Variants of a nanobody against an HxlR family regulator

The target was an HxlR family DNA-binding transcriptional regulator from Actinomycetes.

Target sequence: MPHRELDVDSLRPYCPYYAAAMDMLGRRWAATVLRALLGGATRFSDIAGAVPGMTDKLLSQRLKDLEADGLVERSVQPTTPVRIEYRLTPKGAALGKVLLELNRWALEWVELPADR

Starting nanobody, numbered sequentially along the chain: EVQLVESGGGLVQPGGSLRLSCAASGFTFDIFYMSWVRQAPGKGLEWIGRISDDGSTKYNPSLKSLVTISRDNSKNTLYLQMNSLRAEDTATYYCARIDFLQEPDPENELYNLDYWGQGTTVTVSS

Here is the predicted structure of the unmutated complex.
């Protein structure tokens, strides 16, 4: 893959690649669904169980969005009953390190409200 | 399906060395921290140590001089090297995954483990 280097003297504030990546990851619950898949969830019900508070309607929409972005693939097994599985593509799996680094940053810097 | 399969256990003489392996599948191995845990016959679980995604380690202080944890992310495999084995090291050894994608519990390394292998038995006897 080609490597891009920043030219500090010509650095622009807008990067279309960065913006597109943020559009993919910035939909509500999108990154959380990806985390479930990174952990090995493959069935709709398993993904739904990993993300409390997300409706089935929204999960269905997020999975369609992720499939359209080339991050997730849906496979249909010809069994009785039909078995549907969701898996990360190589493009989707490559986001694992990005999400891990975000998680590390969040653990260091994000303060959650007291839960008492 | 997430699977962890340990191998390499068996009978070893006191003073000997042994390397255990754990084959991982069904998840994106290279972003997860991994742990080794053992259970001697009739005893509770004893945490051995953990290894980060990039290879940094933390060990149970009582076992630190006896063990080395490593990983090969290209093979989805976790390793435990044990040296100078004694009879008290006889145990079932478990590979386990740390659920780093949830809030960690730094006070109890055993509570962060979401998937476990079946274990491999090491017997140290002459």
């Amino acid at each position: 893959m080609p490597h891009r280097e920043l030219d500090v003297d010509s650095l622009r504030p807008y990067c279309p690649y960065y913006a597109a990546a943020m559009d993919m990851l910035g939909r509500r619950w999108a990154a959380t669904v990806l985390r479930a898949l990174l952990g090995g969830a493959t069935r709709f019900s398993d993904i739904a169980g990993a993300v409390p508070g997300m409706t089935d309607k929204l999960l269905s929409q997020r999975l369609k969005d992720l499939e359209a972005d080339g991050l997730v693939e849906r496979s249909v097994q010809p069994t009785t009953p039909v078995r549907i599985e969701y898996r990360l593509t190589p493009k989707g799996a490559a986001l694992g390190k990005v999400l891990l680094e975000l998680n590390r940053w969040a653990l260091e810097w994000v303060e959650l409200p007291a839960d008492r | 399906e997430v699977q962890l399969v340990e191998s390499g256990g068996g009978l070893v003489q006191p003073g000997g060395s042994l390397r255990l392996s754990c084959a991982a599948s069904g998840f994106t191995f290279d972003i997860f921290y991994m742990s080794w845990v053992r259970q001697a016959p009739g005893k509770g679980l004893e945490w051995i140590g953990r290894i980060s995604d990039d290879g940094s380690t933390k060990y149970n202080p009582s076992l630190k001089s006896l063990v080395t944890i490593s990983r090969d992310n290209s093979k989805n495999t976790l390793y435990l090297q044990m040296n100078s084995l004694r009879a008290e090291d006889t145990a079932t050894y478990y590979c386990a995954r740390i659920d780093f994608l949830q809030e960690p519990d730094p006070e109890n390394e055993l509570y962060n483990l979401d998937y476990w292998g079946q274990g491999t038995t090491v017997t140290v006897s002459s």

All structures and binding outcomes described here were predicted by computation, and none was measured.

Mutant 1. The changes T28I and L101I, made with the starting nanobody as the template, reduced predicted binding. In CDR1, T28 had rested against target L38 and shared a backbone hydrogen bond with it, while L101 in CDR3 had touched target R35. The mutant could not be placed reliably on the target, so it was unclear which isoleucine fitted poorly. The template was kept.

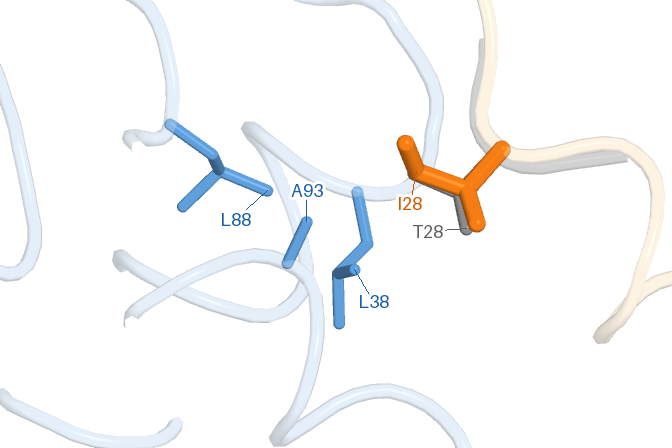
T28I is shown near target L38, L88 and A93, with the old side chain in gray, the new one in orange and target residues in blue. Here and below, any dashes link polar atoms that lie close in one sampled model; only those that persist from model to model count as bonds in the text.

Mutant 2. With D53E and L101E, predicted binding was much weaker. D53 in CDR2 had formed salt bridges with target K97 and R104 and lain against target L100. Glutamate kept the charge but was longer, which may have spoiled that geometry. At binder position 101, an acid might have paired with target R35, but it also replaced a nonpolar side chain. No dependable model of the complex emerged, and both changes were dropped.

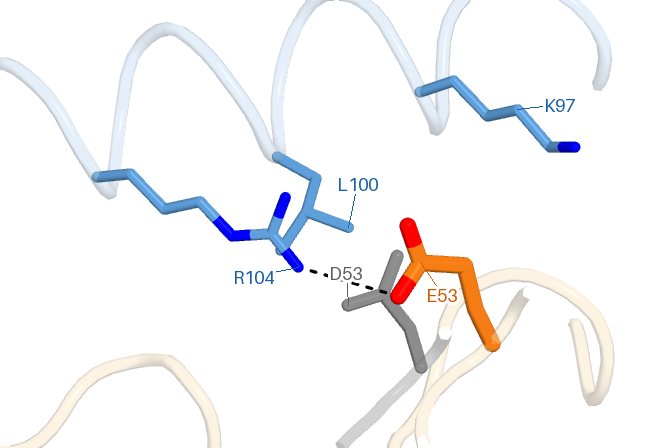
D53E is shown with target K97, L100 and R104.

Mutant 3. D30S with I31V was predicted to be harmless. The hydrogen bond from binder position 30 to target K97 used the nanobody's backbone and survived the change to serine. The shorter V31 still met target G96 and K97 but no longer reached L38, and binder F100 lost its packing against target N103. These losses appeared to cost little, but without a gain the template stayed as it was.

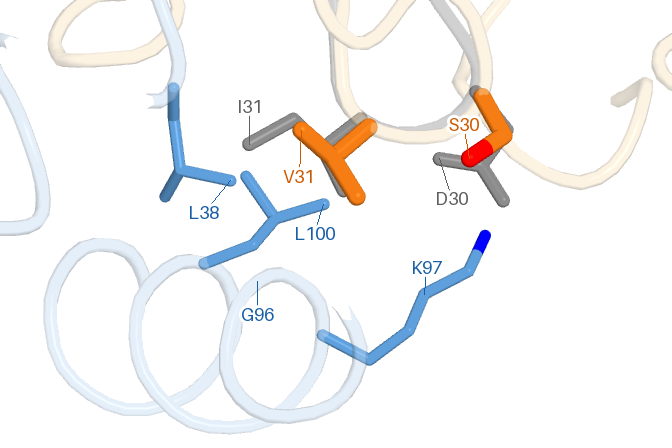
I31V and D30S are shown with target L38, G96, K97 and L100.

Mutant 4. F27Y and F32L together greatly reduced predicted binding. Both CDR1 phenylalanines had lain against target G39 at the end of a helix, and F32 had also touched target L38. Glycine lets a ring approach the backbone closely, so an added hydroxyl or the loss of a flat face could have disturbed the fit. The mutant had no well-defined binding position and was set aside.

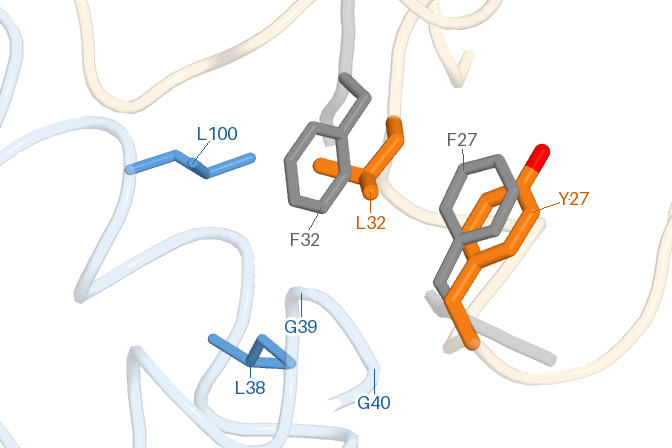
F27Y and F32L are shown with target L38, G39, G40 and L100.

Mutant 5. The pair D53K and F100Y was predicted to be very harmful. Lysine put a positive charge where binder D53 had paired with target K97 and R104, making repulsion a plausible cause. Tyrosine, however, also enlarged binder F100, which had packed against target N103 and bonded to it through the backbone. No convincing complex was obtained, and neither change was retained.

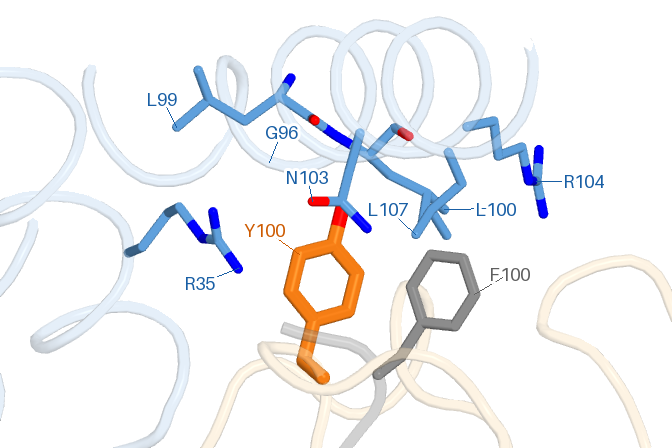
F100Y, laid onto the template's pose, is shown with target R35, G96, L99, L100, N103, R104 and L107.

Mutant 6. F100Q and L101W improved predicted binding. Whereas binder L101 had reached only target R35, the tryptophan spread across R35, L99, L100 and N103, and binder Q100 lay against target L100. The broad indole probably suited this leucine-rich surface between helices, although its effect was not separated from that of the glutamine. The gain came despite the loss of binder D30's hydrogen bond to target K97, and of the packing of binder D53 and P104 against target L100 and L107, respectively. This mutant became the template.

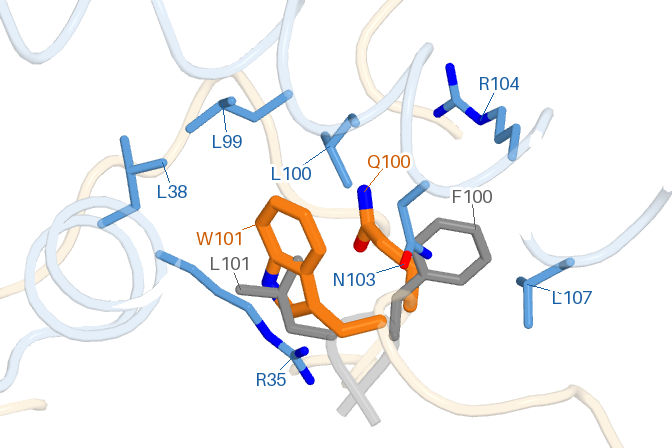
L101W and F100Q are shown with target R35, L38, L99, L100, N103, R104 and L107.

Mutant 7. After I31V and Q100V, predicted binding was stronger. In this template, binder I31 had touched target L38, G96, K97 and L100, whereas valine met only G96. Binder V100 stayed against target L100 and added a backbone hydrogen bond to target N103. Binder D30 regained its bond to target K97, and D53 its contact with target L100. The smaller side chains may have let the loops settle more favorably. Both changes were carried forward.

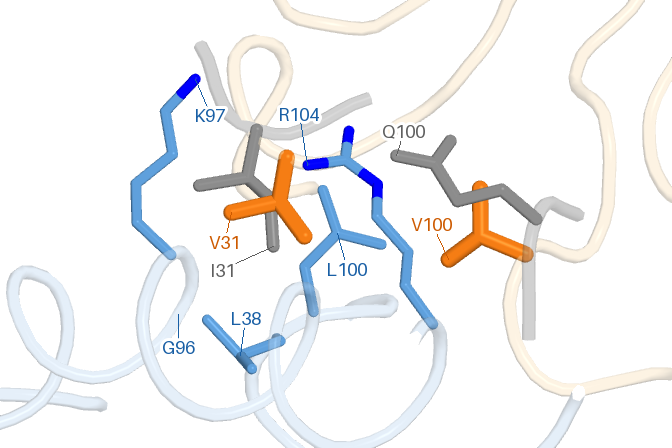
I31V and Q100V are shown with target L38, G96, K97, L100 and R104.

Mutant 8. Y33G combined with W101D left predicted binding far weaker. Binder Y33 had hydrogen-bonded to target R104, and W101 had covered target R35, L99, L100 and N103. Glycine removed the bonding side chain, while a small, charged aspartate was probably a poor substitute for an indole over leucines. The mutant's position on the target was uncertain, and the template stood.

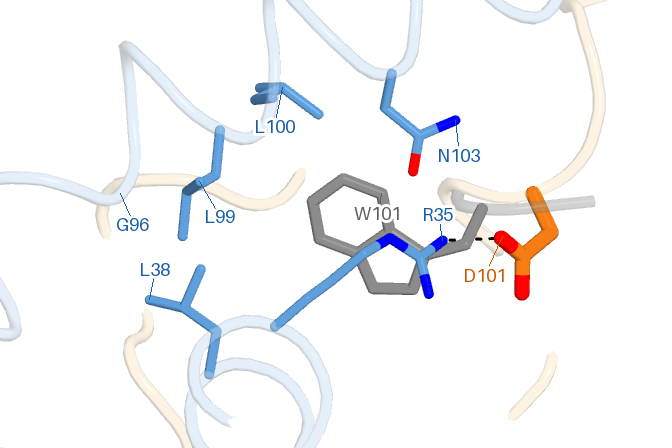
W101D is shown with target R35, L38, G96, L99, L100 and N103.

Mutant 9. D30S and Y33D left predicted binding essentially unchanged. Serine again preserved the backbone bond to target K97. Binder D33 only grazed target R104, to which the tyrosine had been hydrogen-bonded, and W101 gained contact with target L38. The tyrosine thus seemed dispensable, which pointed to W101D as the likelier source of harm in mutant 8. Neither change was adopted.

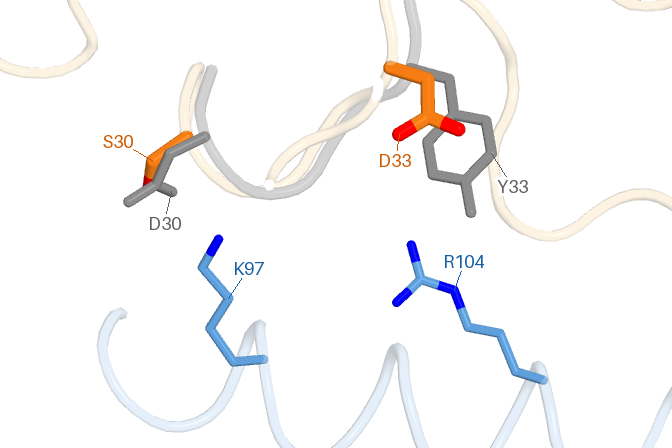
D30S and Y33D are shown with target K97 and R104.

Mutant 10. W101G and E103Y were predicted to be strongly harmful as a pair. Glycine left nothing to cover the patch around target L99 and L100, and tyrosine brought a bulky ring to where binder E103 had leaned on target L107. Loss of the indole was the readier explanation, but there was no trustworthy structure to check it against. The template was retained.

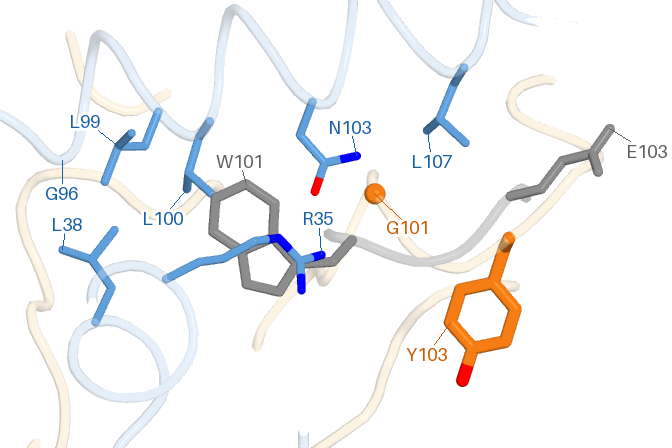
W101G and E103Y are shown with target R35, L38, G96, L99, L100, N103 and L107.

Mutant 11. V100F and W101L, which restored the starting residues, sharply reduced predicted binding. Binder F100 made the same contacts as valine, touching target L100 and bonding through its backbone to target N103. Binder L101, by contrast, kept only target R35 and gave up L99, L100 and N103. A new contact between binder V31 and target K97 did not compensate. This suggested that position 101 needed breadth as well as hydrophobicity, and the template kept V100 and W101.

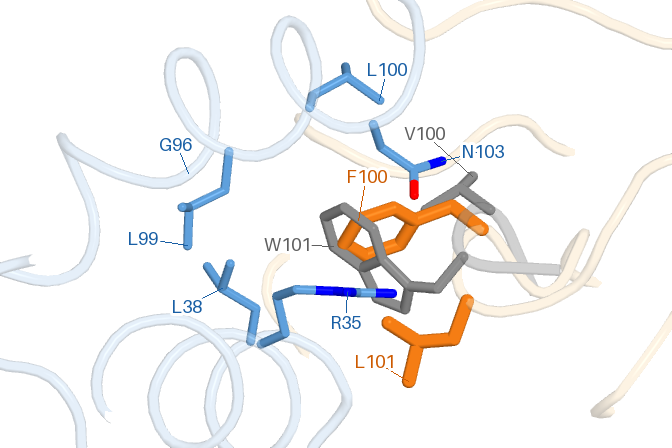
W101L and V100F are shown with target R35, L38, G96, L99, L100 and N103.

Mutant 12. The aromatic exchanges F32Y and Y33F were predicted to be harmless. Binder Y32 remained on target G39 but lost L38, which binder W101 now touched. F33 lacked the hydroxyl for a hydrogen bond to target R104 and packed against the arginine instead. Either ring appeared acceptable at these positions in this combination, and the template was not replaced.

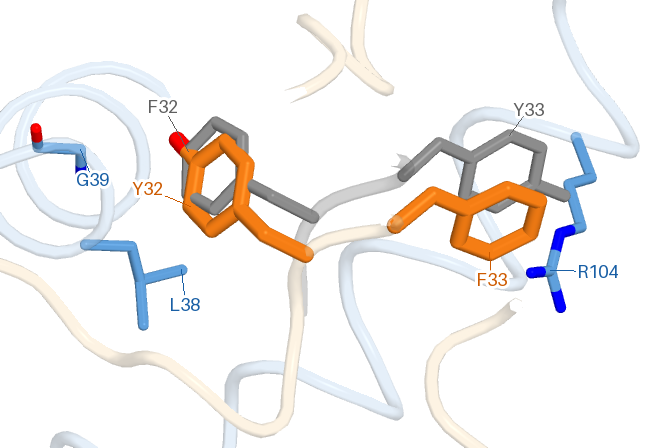
F32Y and Y33F are shown with target L38, G39 and R104.

Mutant 13. D53N with V100N was predicted to be helpful. Binder position 53 exchanged its salt bridges to target K97 and R104, and its packing on target L100, for a hydrogen bond to R104. Binder N100 only brushed target L100, N103 and L107. Elsewhere, binder D30 lost its backbone bond to target K97, but both D30 and V31 now packed against that lysine, and binder F32 reached target R35. The contacts at the changed positions did not explain the gain, which may have reflected a small shift of the whole interface. This mutant became the template.

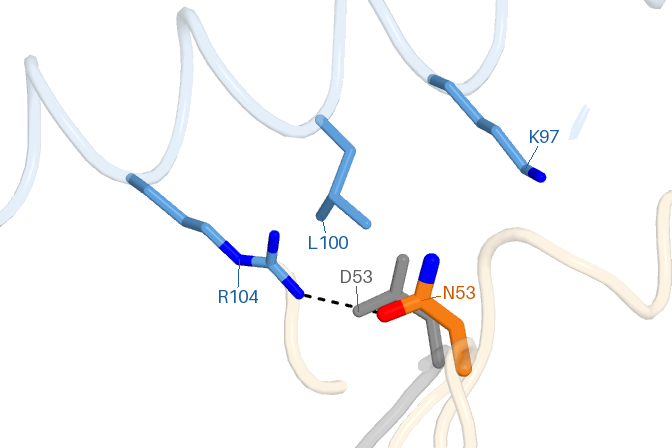
D53N is shown with target K97, L100 and R104.

Mutant 14. With W101G and P104L, predicted binding was greatly reduced. In this template, W101 had contacted target R35, L38, L99, L100 and N103, with a backbone hydrogen bond to N103 as well. Binder P104 had made no consistent contact, so the missing indole was the probable cause, though removing proline could also have loosened CDR3. No reliable binding mode was found, and the changes were discarded.

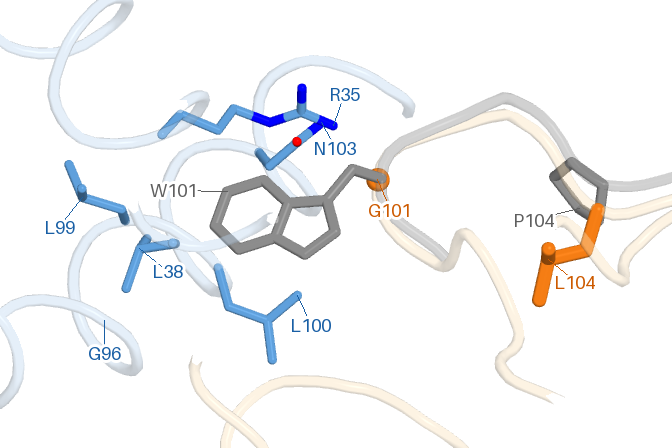
W101G and P104L are shown with target R35, L38, G96, L99, L100 and N103.

Mutant 15. Y33F and D99S made predicted binding much weaker. They removed the hydroxyl that had bonded to target R104 and the CDR3 carboxylate that had formed a salt bridge with target R35. Because Y33F had been tolerated in mutant 12, the salt bridge was the likelier loss to matter, although that comparison involved a different template. The complex could not be modelled with confidence, and the template was kept.

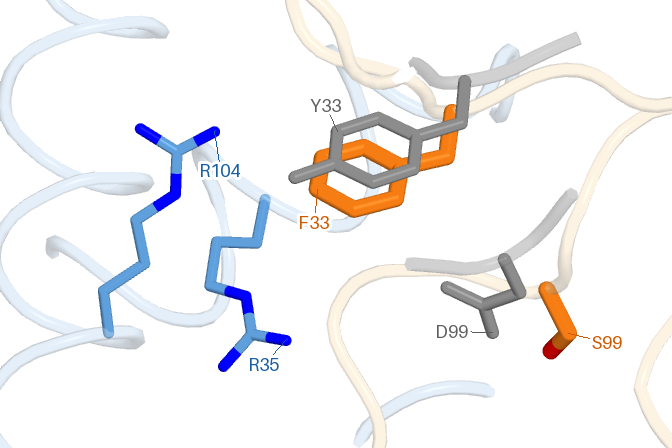
Y33F and D99S are shown with target R35 and R104.

Mutant 16. D30G together with N100D was predicted to be very harmful. Binder D30 had packed against target K97, and glycine may have weakened that contact or made CDR1 too flexible. Aspartate at binder position 100 added a charge next to binder D99 and near the nonpolar target L100, possibly an unfavorable setting. With no clear bound arrangement, the cause remained open. Neither change was kept.

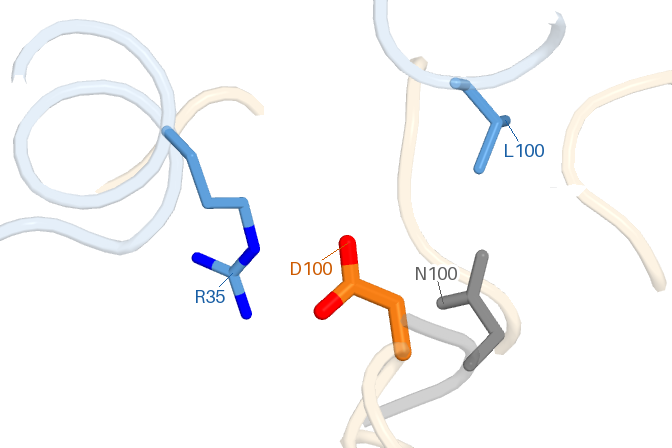
N100D, laid onto the template's pose, is shown with target R35 and L100.

The best design overall was mutant 13, which differed from the start by I31V, D53N, F100N and L101W. Its predicted binding was far stronger than that of the starting nanobody, and its interface was modelled with confidence.

Final sequence: EVQLVESGGGLVQPGGSLRLSCAASGFTFDVFYMSWVRQAPGKGLEWIGRISNDGSTKYNPSLKSLVTISRDNSKNTLYLQMNSLRAEDTATYYCARIDNWQEPDPENELYNLDYWGQGTTVTVSS

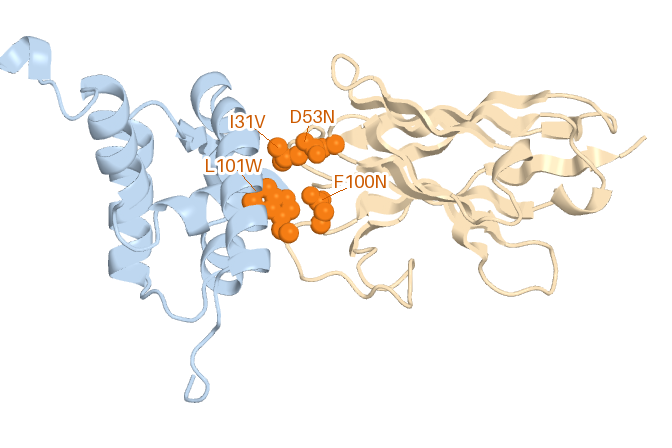
The whole final complex is shown with the target in pale blue, the nanobody in pale orange and the side chains that differ from the start as orange spheres.

Against this target, the predictions favored above all a broad aromatic side chain at binder position 101, where tryptophan covered target R35, L38, L99, L100 and N103. They also appeared to favor an acid at binder position 99, paired with target R35. Around target L38 and G39, the interface rested on the rings of binder F27 and F32 and on hydrogen bonds from binder T28 and R97 to the target backbone. The preferred combination had a compact valine at position 31, against target G96 and K97, and neutral asparagines at positions 53 and 100, the former hydrogen-bonded to target R104. Binder positions 30 and 33 tolerated some substitution.

The predictions argued against replacing W101 with a smaller or charged residue, removing the charge of D99, or combining F27Y with F32L. Glutamate or lysine at binder position 53, an aromatic ring or an acid at 100, and glycine at 30 or 33 also accompanied large predicted losses. Since every mutant carried two changes, these preferences at single positions remained inferences.